The binder covered a patch of a bacterial ferredoxin formed by a helical stretch, neighbouring loops and a small part of a strand, where hydrophobic side chains lay among charged and polar ones. All structures and binding outcomes described here were computed, and none rests on a measured affinity.

The target sequence was: MIVHYGYLDASGEYFITVDDSKCSVCEEKGCIKACPKSILVERENDYGEKVMVVKDEIRKMLKYVCSECKPSVNRLPLPCVTACPYDAITHSW

The starting design, an 85-residue minibinder, was: SNLMNLIDPVMMRIADVMNKAGPESIPRMRKAFDDLERARSADEIREIAERHLREFAKEIGSPEVDRSADEAIAEIGRMVEDFLN

Here is the predicted structure of the unmutated complex.
Amino acid sequence: MIVHYGYLDASGEYFITVDDSKCSVCEEKGCIKACPKSILVERENDYGEKVMVVKDEIRKMLKYVCSECKPSVNRLPLPCVTACPYDAITHSW
Amino acid sequence: SNLMNLIDPVMMRIADVMNKAGPESIPRMRKAFDDLERARSADEIREIAERHLREFAKEIGSPEVDRSADEAIAEIGRMVEDFLN
Repeated sequence: MIVHYGYLDASGEYFITVDDSKCSVCEEKGCIKACPKSILVERENDYGEKVMVVKDEIRKMLKYVCSECKPSVNRLPLPCVTACPYDAITHSW
Repeated sequence: SNLMNLIDPVMMRIADVMNKAGPESIPRMRKAFDDLERARSADEIREIAERHLREFAKEIGSPEVDRSADEAIAEIGRMVEDFLN
């Protein structure tokens, strides 16, 4: 199951996407500790699988919260994406 | 409509400053953004942004944040002047 966390506004699309089928096989979920803003948590999905999700209260702030990881120049690989050995995480921006 | 063209880049600049304090800055950033969304003029946007940045810098108390806040206040002032021209 592919899940999109975030929002669309006049300036763009701001979604973090999780492939639950890839994410659910991971026990450690290093992405959670790798996020410098601590916006990722483990929850059970509707199928009882333990997956990474974006905290509810910050979903409409993703453009601003993630901005430090996404400079306009010299952008490095994202800590959350790099920490996932199963390639379960993508960002729309 | 036209104010949102100013509010969005102001919010981004505030986020650049507040992100220096890590994840504990998220509630403080939300507070600033809530006030900015209610602003009714470019002058009010400038006043709100300056107040929140100065209060944040005082709360953190580090030279890096102080300088970043001062730089952001100056840049926001230029954004407001450009918007009004």

In the starting model, the binder's first helix laid M11, M12 and A15 against target Y64, flanked by polar contacts from binder D8 and N19. The second helix carried P23, I26, M29, R30 and F33 across the target's K37 and S38 loop and the surface around target M61. Each variant was made from, and compared with, the parent sequence, meaning the best design up to that point.

The replacement F33->Y was predicted to leave binding about the same. In the second helix, binder F33 had rested against target M61 and Y64, whereas tyrosine touched only Y64. The site appeared to tolerate an added hydroxyl without profiting from it, and the parent sequence was kept.

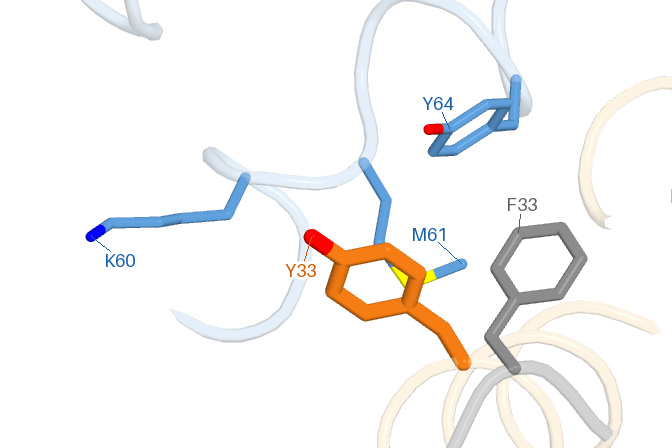
F33->Y is shown with the old side chain in gray, the new one in orange, and target K60, M61 and Y64 in blue. In every panel, a dashed line is a polar contact in that particular model; a bond that most other predictions lack is treated as absent in the text.

N19->D, in the first helix, was predicted to impair binding. The binder's asparagine had formed hydrogen bonds to target K37, S67 and the backbone of Y64, and with aspartate the binder could not be placed reliably. Aspartate is similar in size but lacks the amide NH2, so the loss of a hydrogen-bond donor was a plausible cause.

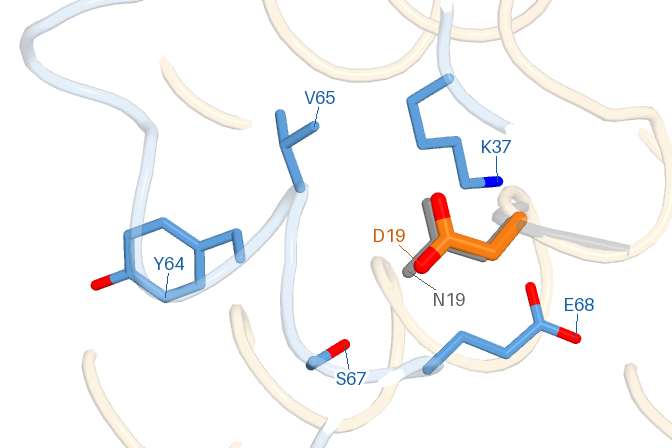
N19->D is overlaid on the parent's pose, with target K37, Y64, V65, S67 and E68.

Combining N19->E with I26->M also impaired predicted binding. Binder I26 had nestled among target K37, I58, M61 and V65, and the variant yielded no dependable complex. Glutamate removed the side-chain donor at position 19, while methionine exchanged a branched side chain for a more flexible one. Either could have been responsible.

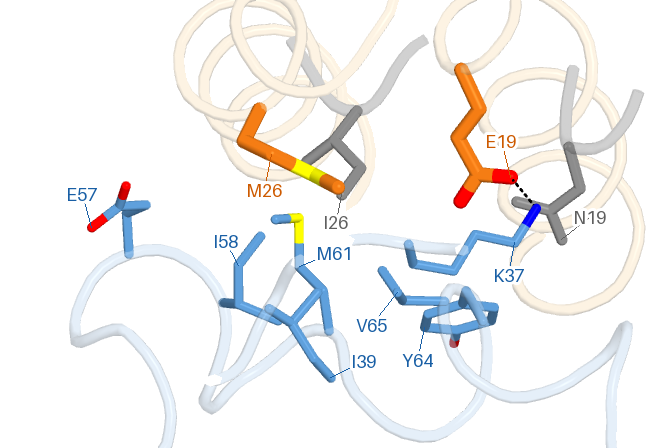
N19->E and I26->M are shown with target residues including K37, I58, M61, Y64 and V65.

A variant carrying D8->H and A15->G was predicted to impair binding. Binder D8 had made a salt bridge with target K63 and a hydrogen bond to target Y64, the residue on which binder A15 rested. The new arrangement was uncertain. Histidine removed the negative charge, and glycine removed a methyl group and tends to loosen helices, but these effects could not be separated.

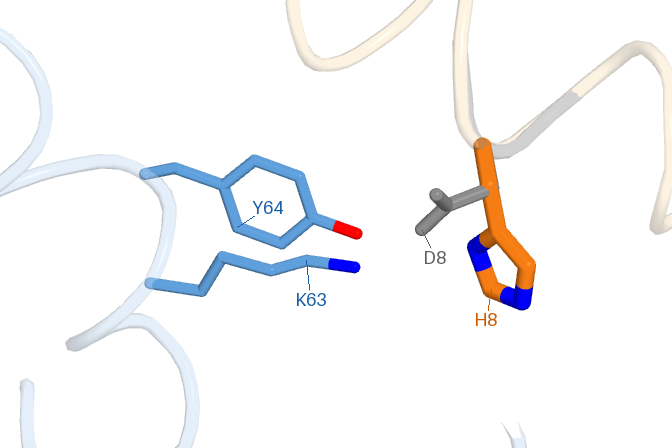
D8->H is superimposed on the parent's pose beside target K63 and Y64.

For D8->N together with R30->K, the prediction was impaired binding. Binder R30 had lain against target M61 and donated a hydrogen bond to the backbone of target E57. Both replacements were conservative, yet no trustworthy binding geometry emerged. Asparagine cannot form a salt bridge, and lysine has less reach and fewer donors than arginine, so both may have contributed.

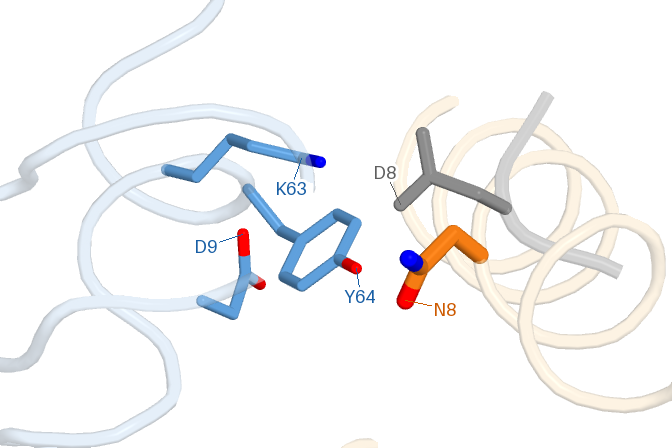
D8->N appears with target D9, K63 and Y64.

On its own, D8->Q was predicted to impair binding. Glutamine can form hydrogen bonds, but it is neutral and longer than aspartate, and the binder's position became unclear. This single replacement suggested that an ion pair at binder position 8, here with target K63, was worth more than polarity alone.

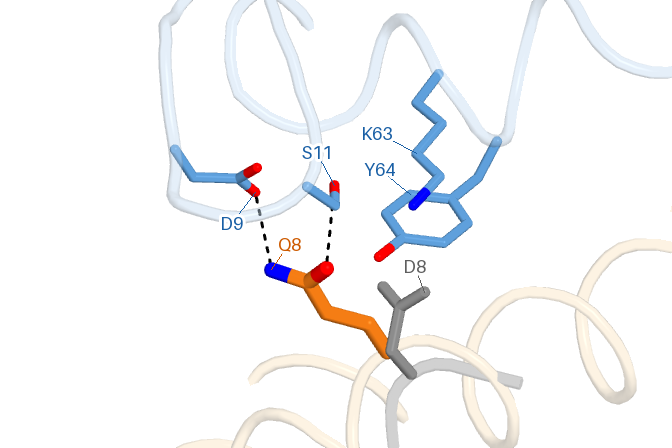
D8->Q is drawn among target D9, S11, K63 and Y64.

Predicted binding was impaired when P23->F was paired with R30->H. Binder P23 had sat against target K37 and S38 at the start of the second helix. Phenylalanine may have crowded that loop, or histidine may have fallen short of the backbone of target E57, but the modelled complex was too uncertain to distinguish these explanations.

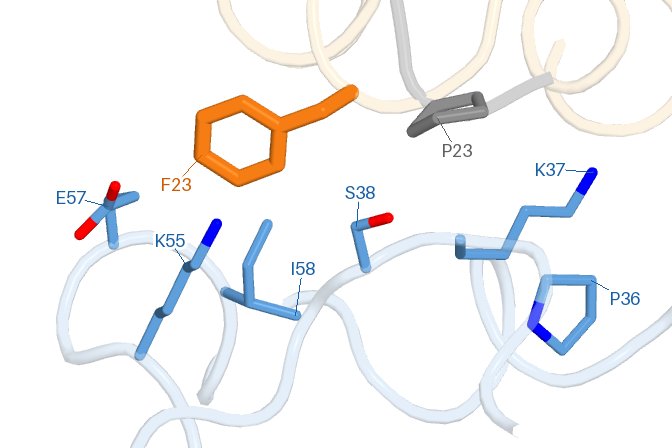
P23->F is shown with target P36, K37, S38, K55, E57 and I58.

The replacements M12->T and M29->V were together predicted to impair binding. Binder M12 had contacted target K63 and Y64, and binder M29 had contacted target M61. The variant had no well-defined placement. Both new side chains are shorter and beta-branched, which could have cost both reach and helix stability, and the starting design remained the parent sequence.

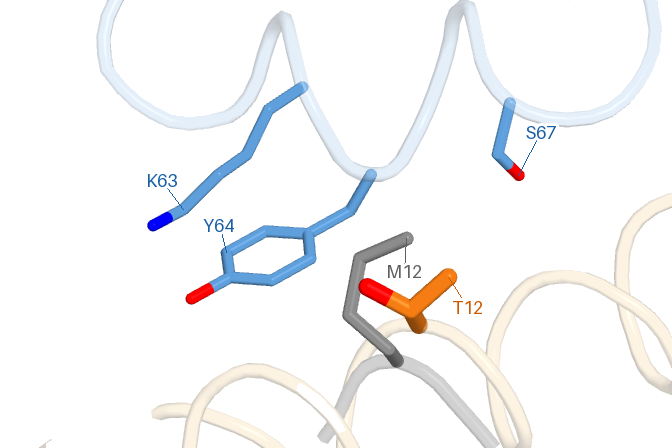
M12->T is drawn with target K63, Y64 and S67.

M29->L was predicted to improve binding. Leucine kept the contact with target M61 and also reached target Y64, while binder M12 gained a contact with target S67. Leucine is hydrophobic, less flexible than methionine and better suited to a helix than valine, which may have helped it fit this surface. The variant became the parent sequence.

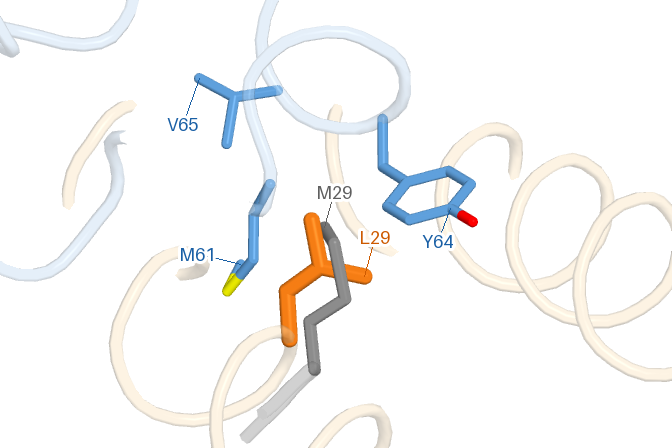
M29->L appears alongside target M61, Y64 and V65.

D8->Y was predicted to impair binding severely. In the new parent, binder D8 lay close to the like charge of target D9 but still held its salt bridge to target K63 and its hydrogen bond to Y64. Tyrosine gave no credible docked arrangement, consistent with a bulky, neutral ring being unable to stand in for an ion pair.

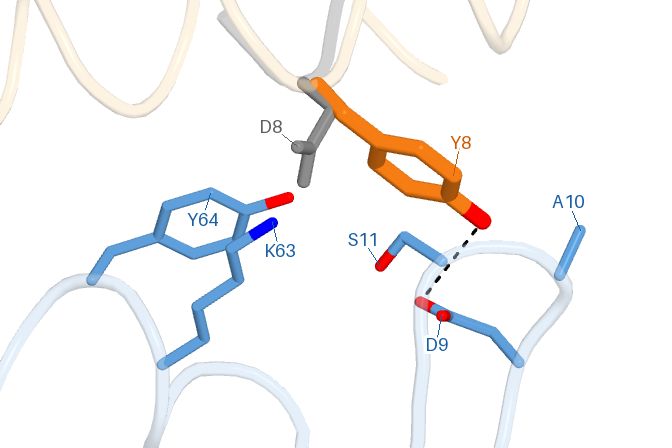
D8->Y is shown among target D9, A10, S11, K63 and Y64.

With P23->E, predicted binding was essentially unchanged. Glutamate preserved the contacts with target K37 and S38 and added a hydrogen bond to S38, but binder L29 lost touch with target M61 and Y64. The gain and the losses may have offset each other, and the replacement was not carried forward.

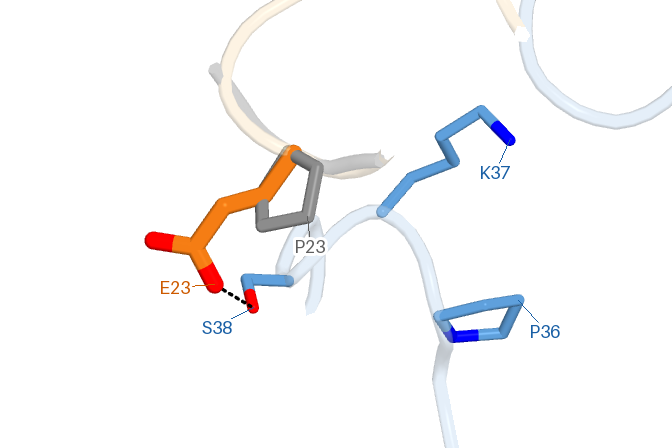
P23->E is drawn beside target P36, K37 and S38.

A large impairment of binding was predicted for F33->E. The binder's phenylalanine had covered target M61 and Y64, and the variant could not be positioned with confidence. A carboxylate is costly to strip of water, and this largely nonpolar patch probably offered little in return.

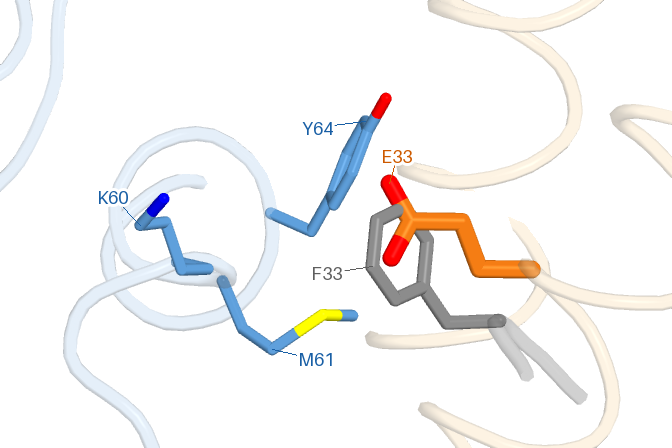
F33->E appears with target K60, M61 and Y64.

D8->E combined with M11->G was predicted to impair binding strongly. Glutamate kept the charge that had paired with target K63, but its extra length may have disturbed that pairing or increased repulsion from target D9. Glycine removed the side chain with which binder M11 had touched target Y64. No reliable complex was obtained, and neither replacement could be singled out.

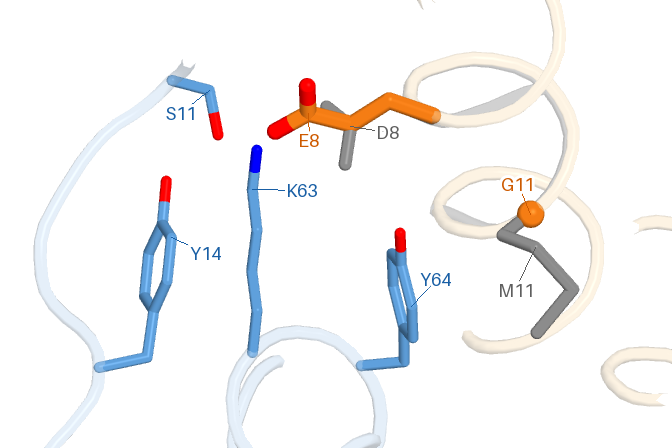
D8->E and M11->G are overlaid on the parent's pose, with target S11, Y14, K63 and Y64.

D8->R combined with R30->M was predicted to improve binding. Binder R8 gave up the aspartate's links to target K63 and Y64, instead forming a salt bridge with target D9 and touching S11. Binder M30 lay against target E57, I58 and M61, where the parent's arginine had touched only M61. Elsewhere, binder I26 lost its contact with target K37, and binder L29 those with target M61 and Y64. Turning a repulsion into an attraction and broadening the packing were both plausible benefits, although neither was tested alone. Both replacements joined L29 in the parent sequence.

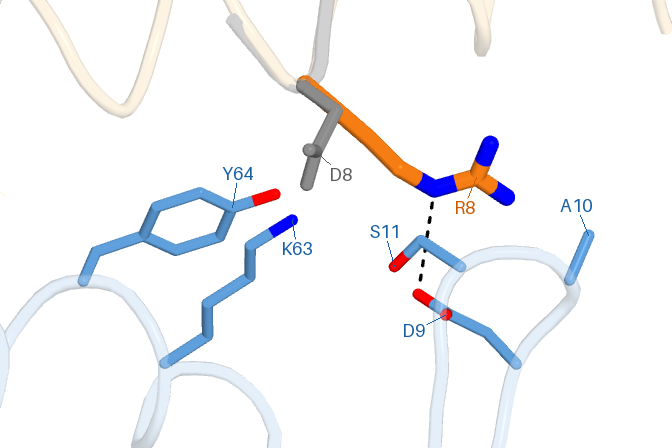
D8->R is shown among target D9, A10, S11, K63 and Y64.

Introducing R8->F with N19->D greatly impaired predicted binding. Phenylalanine could not maintain the salt bridge to target D9, and aspartate altered the residue that had bonded to target K37, S67 and the backbone of Y64. The binding geometry was unresolved, but the result agreed with the earlier single replacements D8->Y and N19->D.

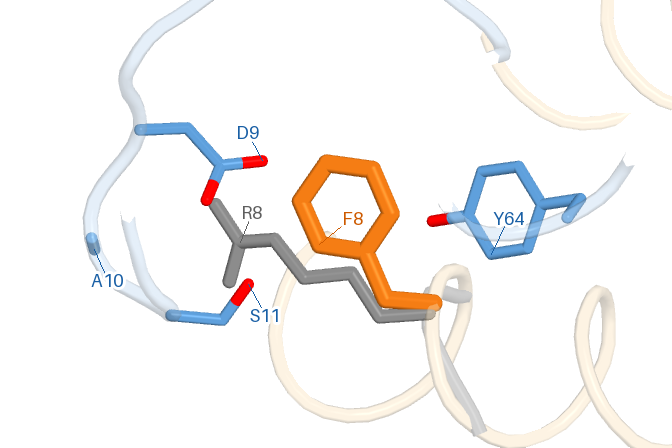
R8->F is superimposed on the parent's pose near target D9, A10, S11 and Y64.

For F33->M, the prediction was improved binding. Methionine kept the contact with target M61 but not that with Y64. Farther away, binder S25 gained a hydrogen bond to target K37, while binder N19 lost its backbone hydrogen bond to the same lysine. The contacts did not clearly explain the gain, though a flexible hydrophobic side chain may have let the second helix settle differently. This variant became the parent sequence.

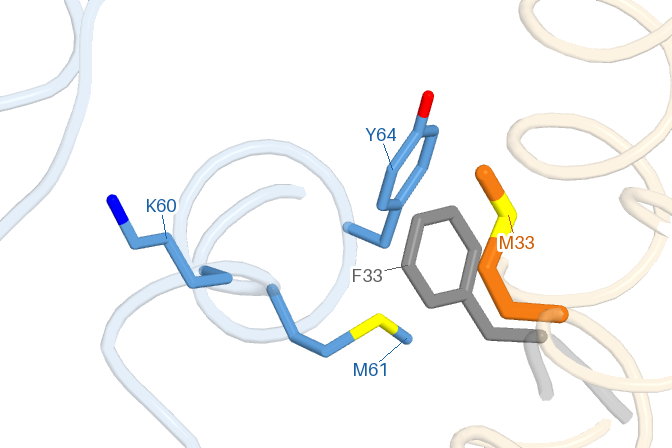
F33->M is drawn with target K60, M61 and Y64.

A15->V was predicted to impair binding sharply. The methyl group of binder A15 had sat directly against target Y64, and with valine no convincing fit was found. The larger, branched side chain probably lacked room where the first helix approached the tyrosine, and alanine was retained.

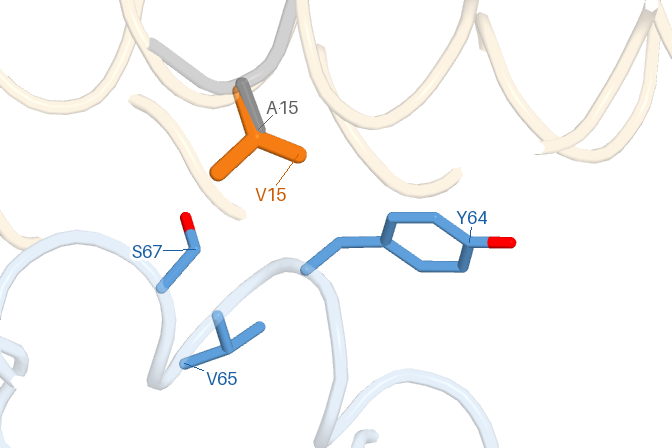
A15->V is overlaid on the parent's pose beside target Y64, V65 and S67.

The best design overall carried D8->R, M29->L, R30->M and F33->M. Together these were predicted to improve binding greatly over the start, and the interface was modelled with confidence. Its sequence was: SNLMNLIRPVMMRIADVMNKAGPESIPRLMKAMDDLERARSADEIREIAERHLREFAKEIGSPEVDRSADEAIAEIGRMVEDFLN

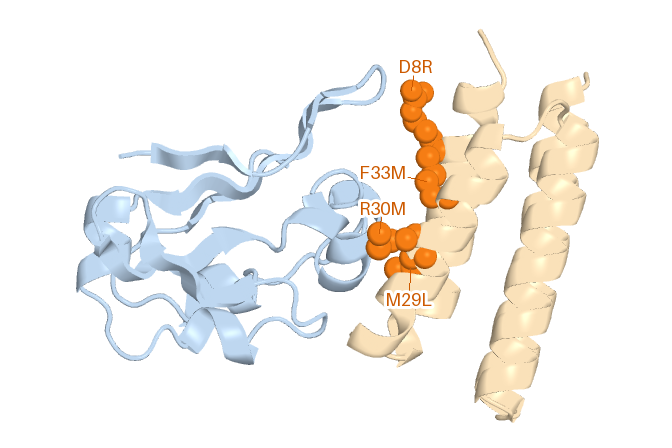
The whole final complex is shown with the target in pale blue, the binder in pale orange, and side chains that differ from the start as orange spheres.

Taken together, the predictions favored a binder that surrounded target Y64 and M61 with nonpolar side chains and placed polar contacts on either side. In the first helix, binder M11, M12 and a small A15 covered target Y64, although the two methionines were only ever replaced alongside other residues. Position 19 favored asparagine, which bonded to target K37, S67 and the Y64 backbone. Position 8 appeared to need a charged side chain that could reach a partner, and the best design used arginine against target D9.

Along the second helix, the favored design met target K37 with binder P23 and I26 and with hydrogen bonds from S25 and the backbone of the preceding loop residue G22. Binder I26 also touched target V65, while methionines at binder positions 30 and 33 lay against target E57 and M61, respectively. Leucine was favored at position 29, although it made no direct contact in the final model. The predictions argued against acidic residues at binder positions 19 and 33, neutral replacements at position 8 and added bulk at position 15, and, less certainly, against glycine on the binding face of the first helix.